Q: The target is the restriction system protein Mrr-like N-terminal domain-containing protein from Candidatus Muproteobacteria.

Target sequence: MNERRFVKQYAKSLSGGPKKFVAILAYLAKGDTSKEVSLNEIEQLWNRTSSKALLGMKFNRFFPTTAKEHGWVNSRKRGLYSLDRSWKDIFSND

Starting minibinder: SLEDQVRRAVRAAGFPDDAIIPALFPAFRLLAQARRRAGGGRRFTRGERRRLDARIVRETIPEIARLSQ

Predicted structure:
């Protein structure tokens, strides 16, 4: 599934930027919790899909921080993110 | 696990591995919805969870097929 269709079908409906960040990370990491993904790659995908019909918001540097505070993602090295085992908890409040 | 069942079902249906993550999203959305309908705090028995997971997989694969055209 291409990134625009993924965002339209699955990321758009998530409540708030931090959950959308986790969805994009999951897409790029292919759900692999051991895979590290660069913040630049996540932000580039975000920018390509930020239109009103898709994500509907600009990337915000606090989204990764908030996702980390919730425990959904990890960052052991600056600018690299990986899914936490609990990342699927983003669905609990939808 | 539900994730393992989804991975196997995607492969068995003949989809490439890059369809696995798009399949996990509707699957875990359905799981979260089922937990809400059951009252949110109630834990499923092992049998209930197994039957729920099987139903989720059955519902997820046709959605991925439709979106993949």
């Amino acid at each position: 599934m291409n990134e625009r269709r993924f965002v339209k079908q699955y990321a758009k409906s998530l409540s708030g930027g931090p959950k959308k960040f986790v969805a994009i990370l999951a897409y790029l990491a292919k759900g692999d919790t051991s895979k590290e993904v660069s913040l630049n790659e996540i932000e580039q995908l975000w920018n390509r899909t930020s239109s009103k019909a898709l994500l509907g918001m600009k990337f915000n540097r606090f989204f990764p921080t908030t996702a980390k505070e919730h425990g959904w993602v990890n960052s052991r090295k600056r600018g690299l993110y990986s899914l936490d085992r609990s990342w699927k908890d983003i669905f609990s409040n939808d | 696990s539900l994730e393992d069942q989804v991975r196997r079902a995607v492969r068995a249906a003949g989809f490439p591995d890059d369809a696995i993550i798009p399949a996990l999203f509707p699957a875990f959305r359905l799981l979260a919805q089922a937990r809400r309908r059951a009252g949110g705090g109630r834990r499923f028995t092992r049998g209930e969870r197994r039957r729920l997971d099987a139903r989720i997989v059955r519902e997820t694969i046709p959605e991925i097929a439709r979106l993949s055209q």

A: All structures and binding outcomes here are computed predictions, not measurements.

Q: Is R7→E in the binder likely to reinforce the interaction?

A: No, it is predicted to undermine it. R7, in helix 1, only grazes the target's loop residues K30 and G31, and with glutamate there is no reliable bound structure. Such light contacts don't explain the loss.

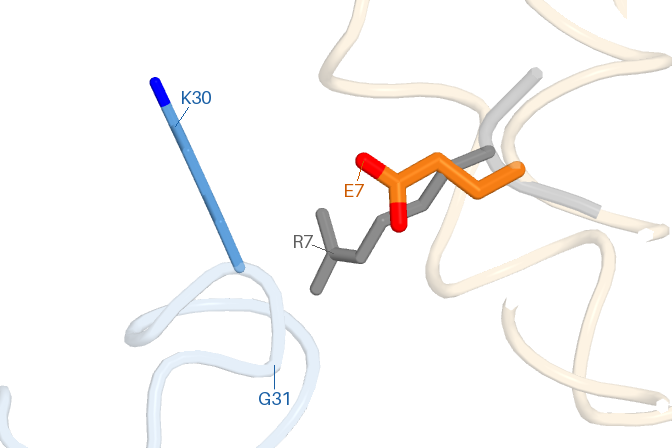
R7→E, with the old side chain in gray, the new one in orange, and target K30 and G31 in blue. Here and below, any dashes link polar atoms that lie close in one sampled model; the discussion ignores those that don't recur across predictions.

Q: What's the binding verdict on F28→W?

A: Unfavorable, with much weaker binding predicted. F28, in helix 2, rests against target K88 and F91, while the variant can't be placed with confidence. Tryptophan's larger double ring may not fit there.

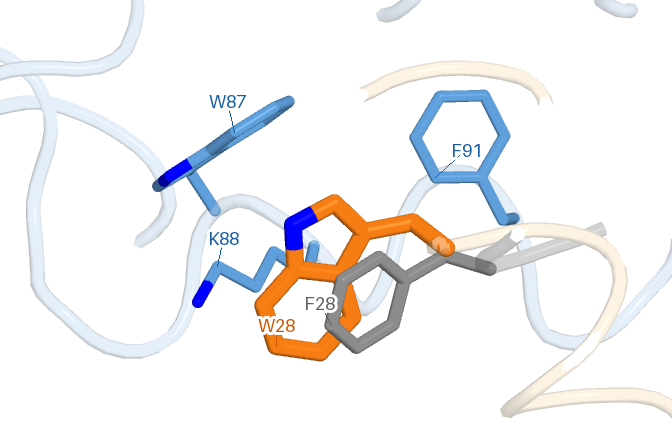
F28→W beside target W87, K88 and F91.

Q: Is E3→I a favorable substitution?

A: No, it is modelled as unfavorable. E3, in helix 1, forms a salt bridge with target K88. The variant's placement is uncertain, but isoleucine has no charge to offer that lysine, which may account for the decline.

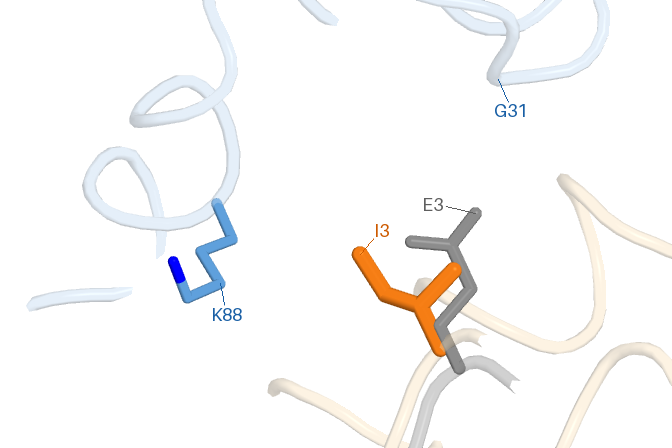
E3→I with target G31 and K88.

Q: Could R7→L boost binding?

A: No, it is expected to reduce binding sharply. Arginine's faint contact with target K30 and G31 gives way to an unsettled complex. Since acidic and hydrophobic replacements both do worse, arginine's positive charge or hydrogen-bond donors may matter.

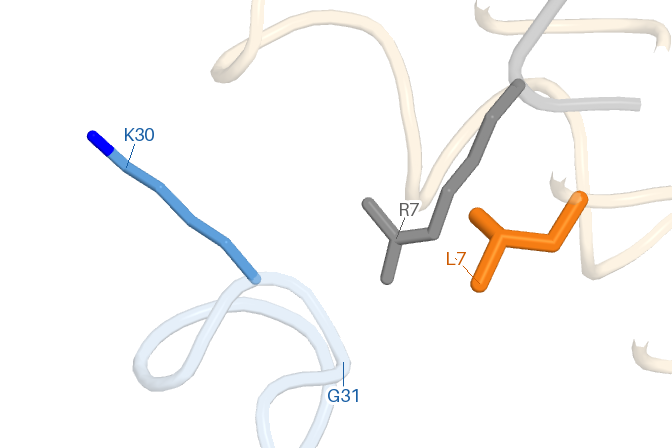
R7→L near target K30 and G31.

Q: Is L67→K an upgrade over the best design so far?

A: No, it's a predicted sideways move, so the starting design stays. L67, in helix 3, lies against target M1, R5, Q9 and Y10. Lysine keeps only the Q9 packing and a backbone hydrogen bond to R5. The binder also loses its salt bridge to target K88, perhaps offset by new contacts with target G31, Y10 and W87.

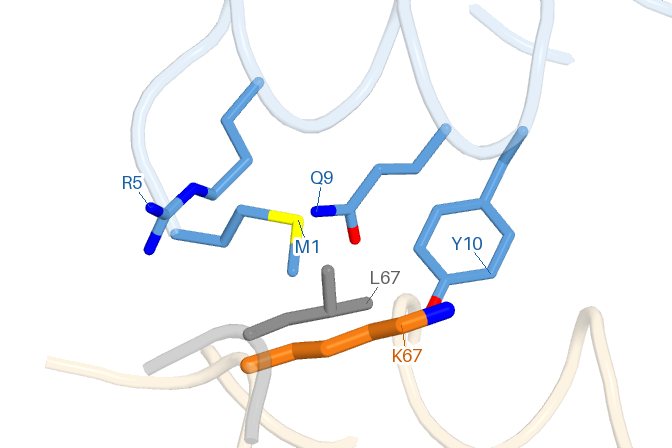
L67→K among target M1, R5, Q9 and Y10.

Q: Should the R29→K variant be considered a downgrade?

A: Yes, a computed downgrade. R29, in helix 2, hydrogen-bonds to target S13. Lysine preserves the charge but yields no dependable bound structure, leaving the cause unclear.

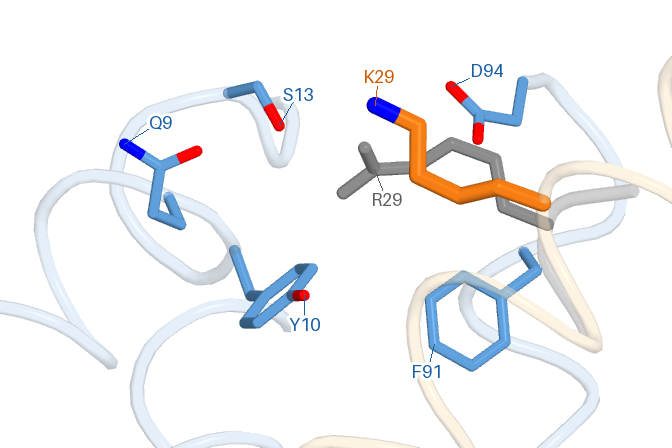
R29→K with target Q9, Y10, S13, F91 and D94.

Q: Is E3→D likely to reinforce the interaction?

A: Yes, it is predicted to, and D3 is carried forward. The shorter acid keeps the salt bridge to target K88 and also packs against it. Binder R7 gains a hydrogen bond to target G31's backbone, binder I21 meets target Y27, and binder P22's backbone hydrogen-bonds to target Y10. A shorter bridge may seat the binder closer.

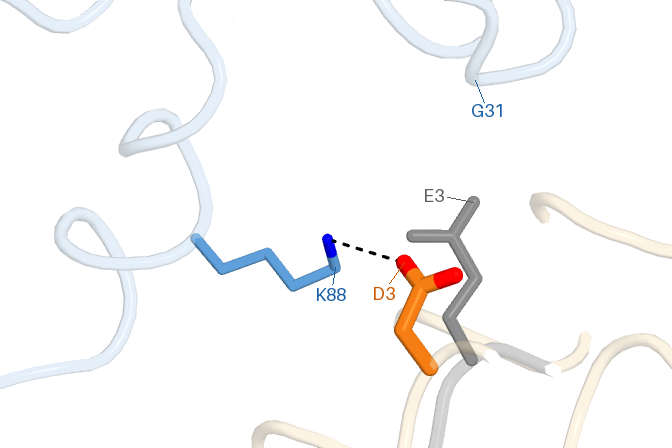
E3→D beside target G31 and K88.

Q: What's the verdict on P22→F?

A: Favorable, with much stronger predicted binding, so F22 joins D3. In helix 2, proline packs against only target M1, whereas phenylalanine reaches target N2, F6 and Y27 and retains the backbone bond to Y10. The ring plausibly covers an aromatic patch that proline cannot. Binder F25 adds target L14 and I90, and binder R36 bonds to target F91's backbone, although D3 lets go of target K88 and I21 of target G31.

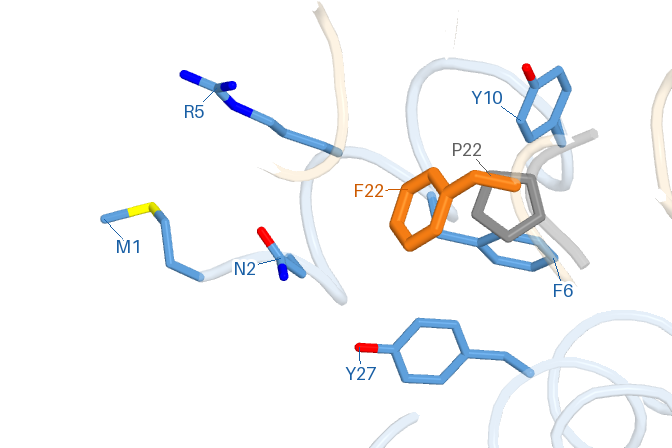
P22→F among target M1, N2, R5, F6, Y10 and Y27.

Q: Is R42→Y an upgrade?

A: No, it's modelled as a sideways move and isn't kept. Neither side chain at this binder loop position makes lasting contact with the target, which probably explains the indifference.

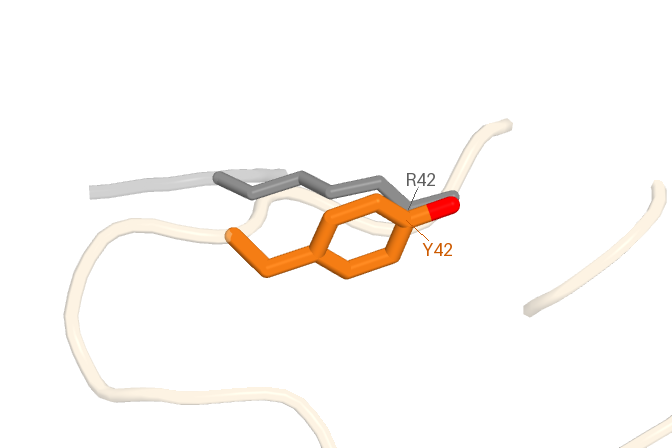
R42→Y, with no target residue close enough to draw.

Q: Does P26→Y count as a downgrade?

A: No, it's a predicted upgrade, and Y26 joins D3 and F22. Both residues sit against target Y10 from helix 2, though tyrosine may offer it a broader face, and removing proline may steady the helix. Binder D3 regains its salt bridge, and binder A19 and F22 pick up target M1, while contacts with target N2, L14 and I90 disappear.

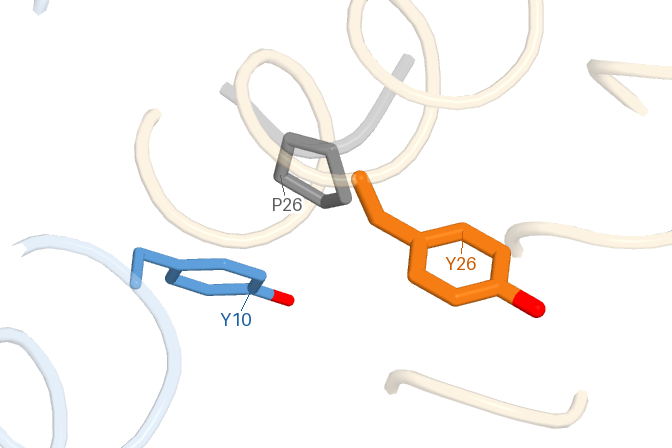
P26→Y next to target Y10.

Q: Is the interaction likely to be reinforced by F22→L?

A: No, it is predicted to be badly undermined. In the best design so far, F22 touches target M1, R5, F6 and Y10. Leucine loses the R5 contact and the backbone hydrogen bond to Y10, and nearby packing shifts. Hydrophobicity alone seems insufficient where a broad, flat ring fits.

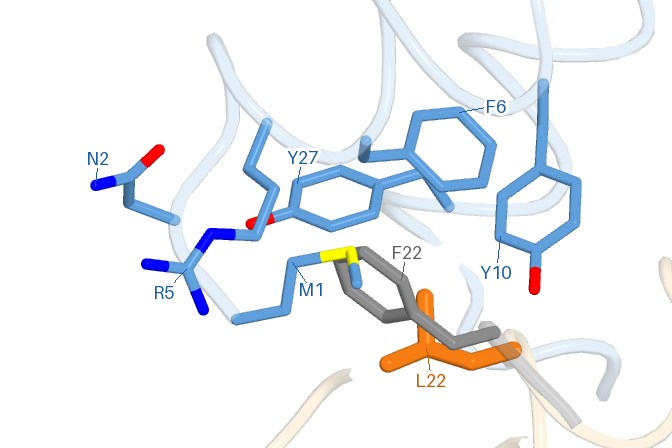
F22→L amid target M1, N2, R5, F6, Y10 and Y27.

Q: What's the binding verdict on L67→Y?

A: Unfavorable, with weaker binding expected. L67 now packs against target Q9 and makes a backbone hydrogen bond to target R5. Tyrosine keeps both, adding packing with target M1, R5 and Y10 and hydrogen bonds to Q9 and Y10. These richer contacts don't explain the result.

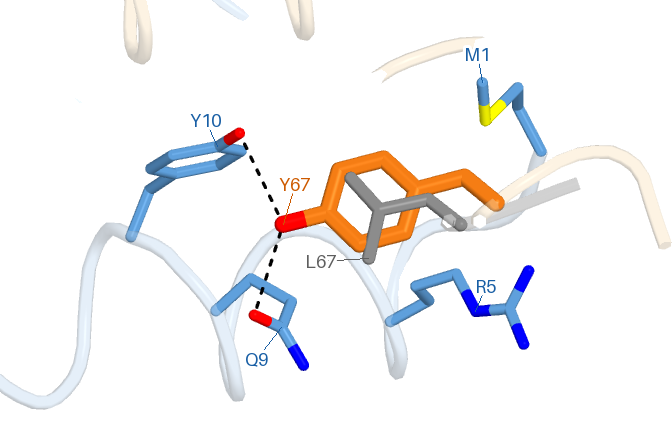
L67→Y beside target M1, R5, Q9 and Y10.

Q: Is I64→M a favorable change?

A: It is computed to be neutral, so isoleucine stays. I64, in helix 3, leans on target M1, while methionine only brushes target M1 and Y10. That packing may contribute little.

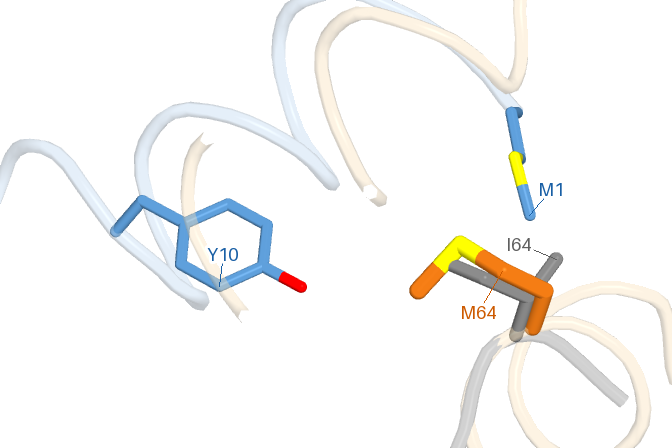
I64→M near target M1 and Y10.

Q: Could Y26→R boost binding?

A: No, predicted binding stays level, and Y26 remains. Arginine also lies against target Y10, while binder R29 regains its bond to target S13 and binder L67 touches target M1. An aromatic ring seems optional here.

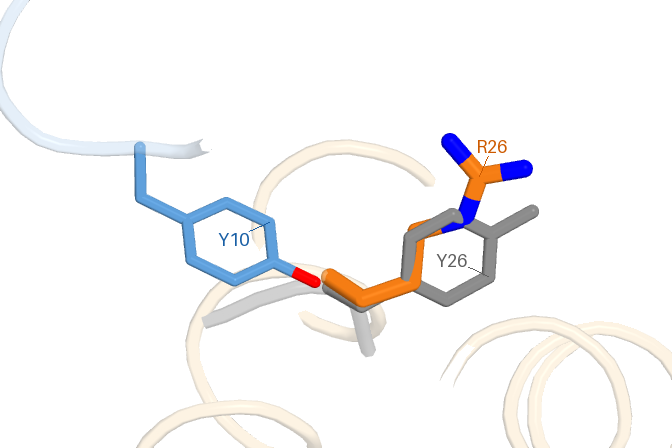
Y26→R alongside target Y10.

Q: Is I64→F an upgrade over the best design so far?

A: No, it's a large predicted downgrade. Phenylalanine still meets target M1, but the binder loses its salt bridge to target K88, Y26 leaves target Y10, and L67 leaves target Q9. Despite new contacts with target K30 and W87, the rigid ring may push the interface out of alignment.

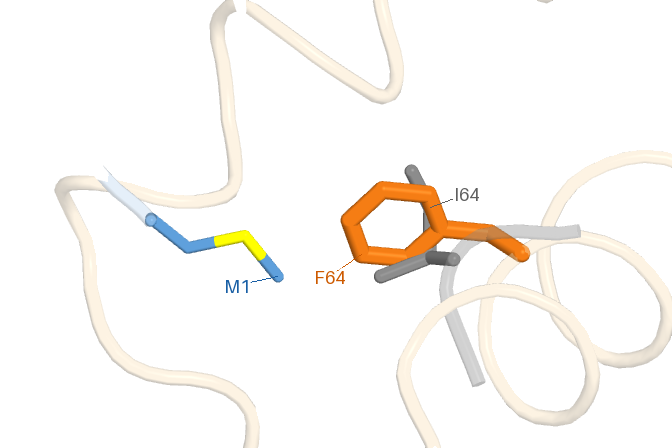
I64→F next to target M1.

Q: Should the R29→N variant be considered a downgrade?

A: No, it's modelled as a lateral move, and R29 stays. Arginine by now rests on target Y10, without its bond to target S13. Asparagine meets target F91 instead, while binder R36 loses its hydrogen bond to that residue's backbone. The exchanges may roughly cancel.

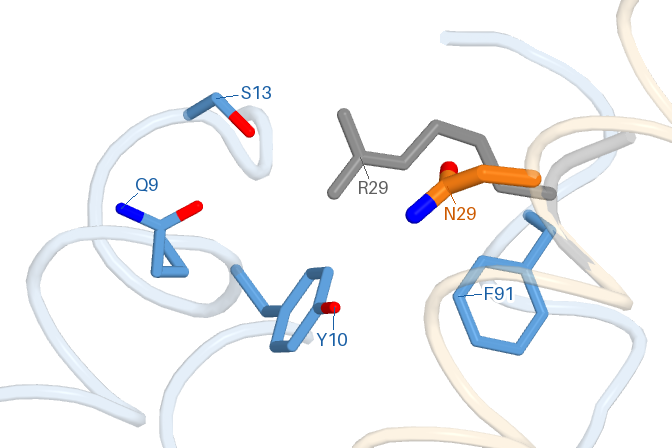
R29→N with target Q9, Y10, S13 and F91.

Q: Which design is best overall?

A: The variant carrying E3→D + P22→F + P26→Y. It is predicted to bind far better than the start, with a confidently modelled interface.

Final sequence: SLDDQVRRAVRAAGFPDDAIIFALFYAFRLLAQARRRAGGGRRFTRGERRRLDARIVRETIPEIARLSQ

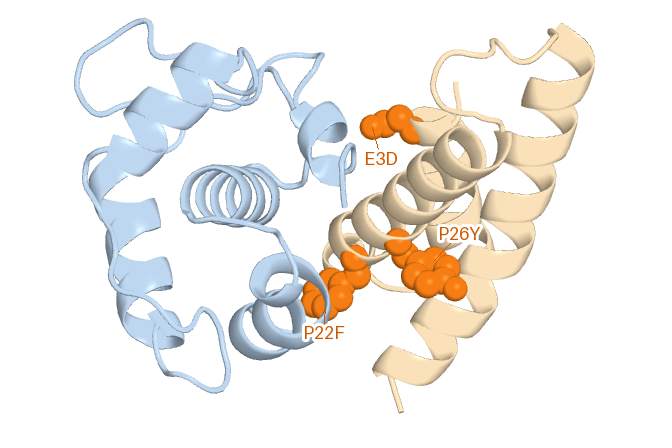
The whole final complex, with the target pale blue, the binder pale orange, and the side chains changed from the start as orange spheres.

Q: What does this target want from a binder?

A: The predictions favor a hydrophobic, largely aromatic face on helix 2. Binder F25 sits at its center, against target F6, Y10, A23, A26, W87 and F91, with binder I21 alongside, though neither position is varied here. Position 22 favors phenylalanine over proline or leucine for covering target M1, R5, F6 and Y10. Position 26 accepts tyrosine or arginine against target Y10, and position 28 favors phenylalanine over tryptophan beside target K88 and F91.

Around that face, they favor a short acid at binder position 3 for target K88, and arginine at 7 for target G31's backbone. Position 29 tolerates asparagine in the improved design, although lysine does worse in the starting one. They disfavor isoleucine at 3, glutamate or leucine at 7, and the aromatic rings tried at 64 and 67 in helix 3, even where a ring adds contacts.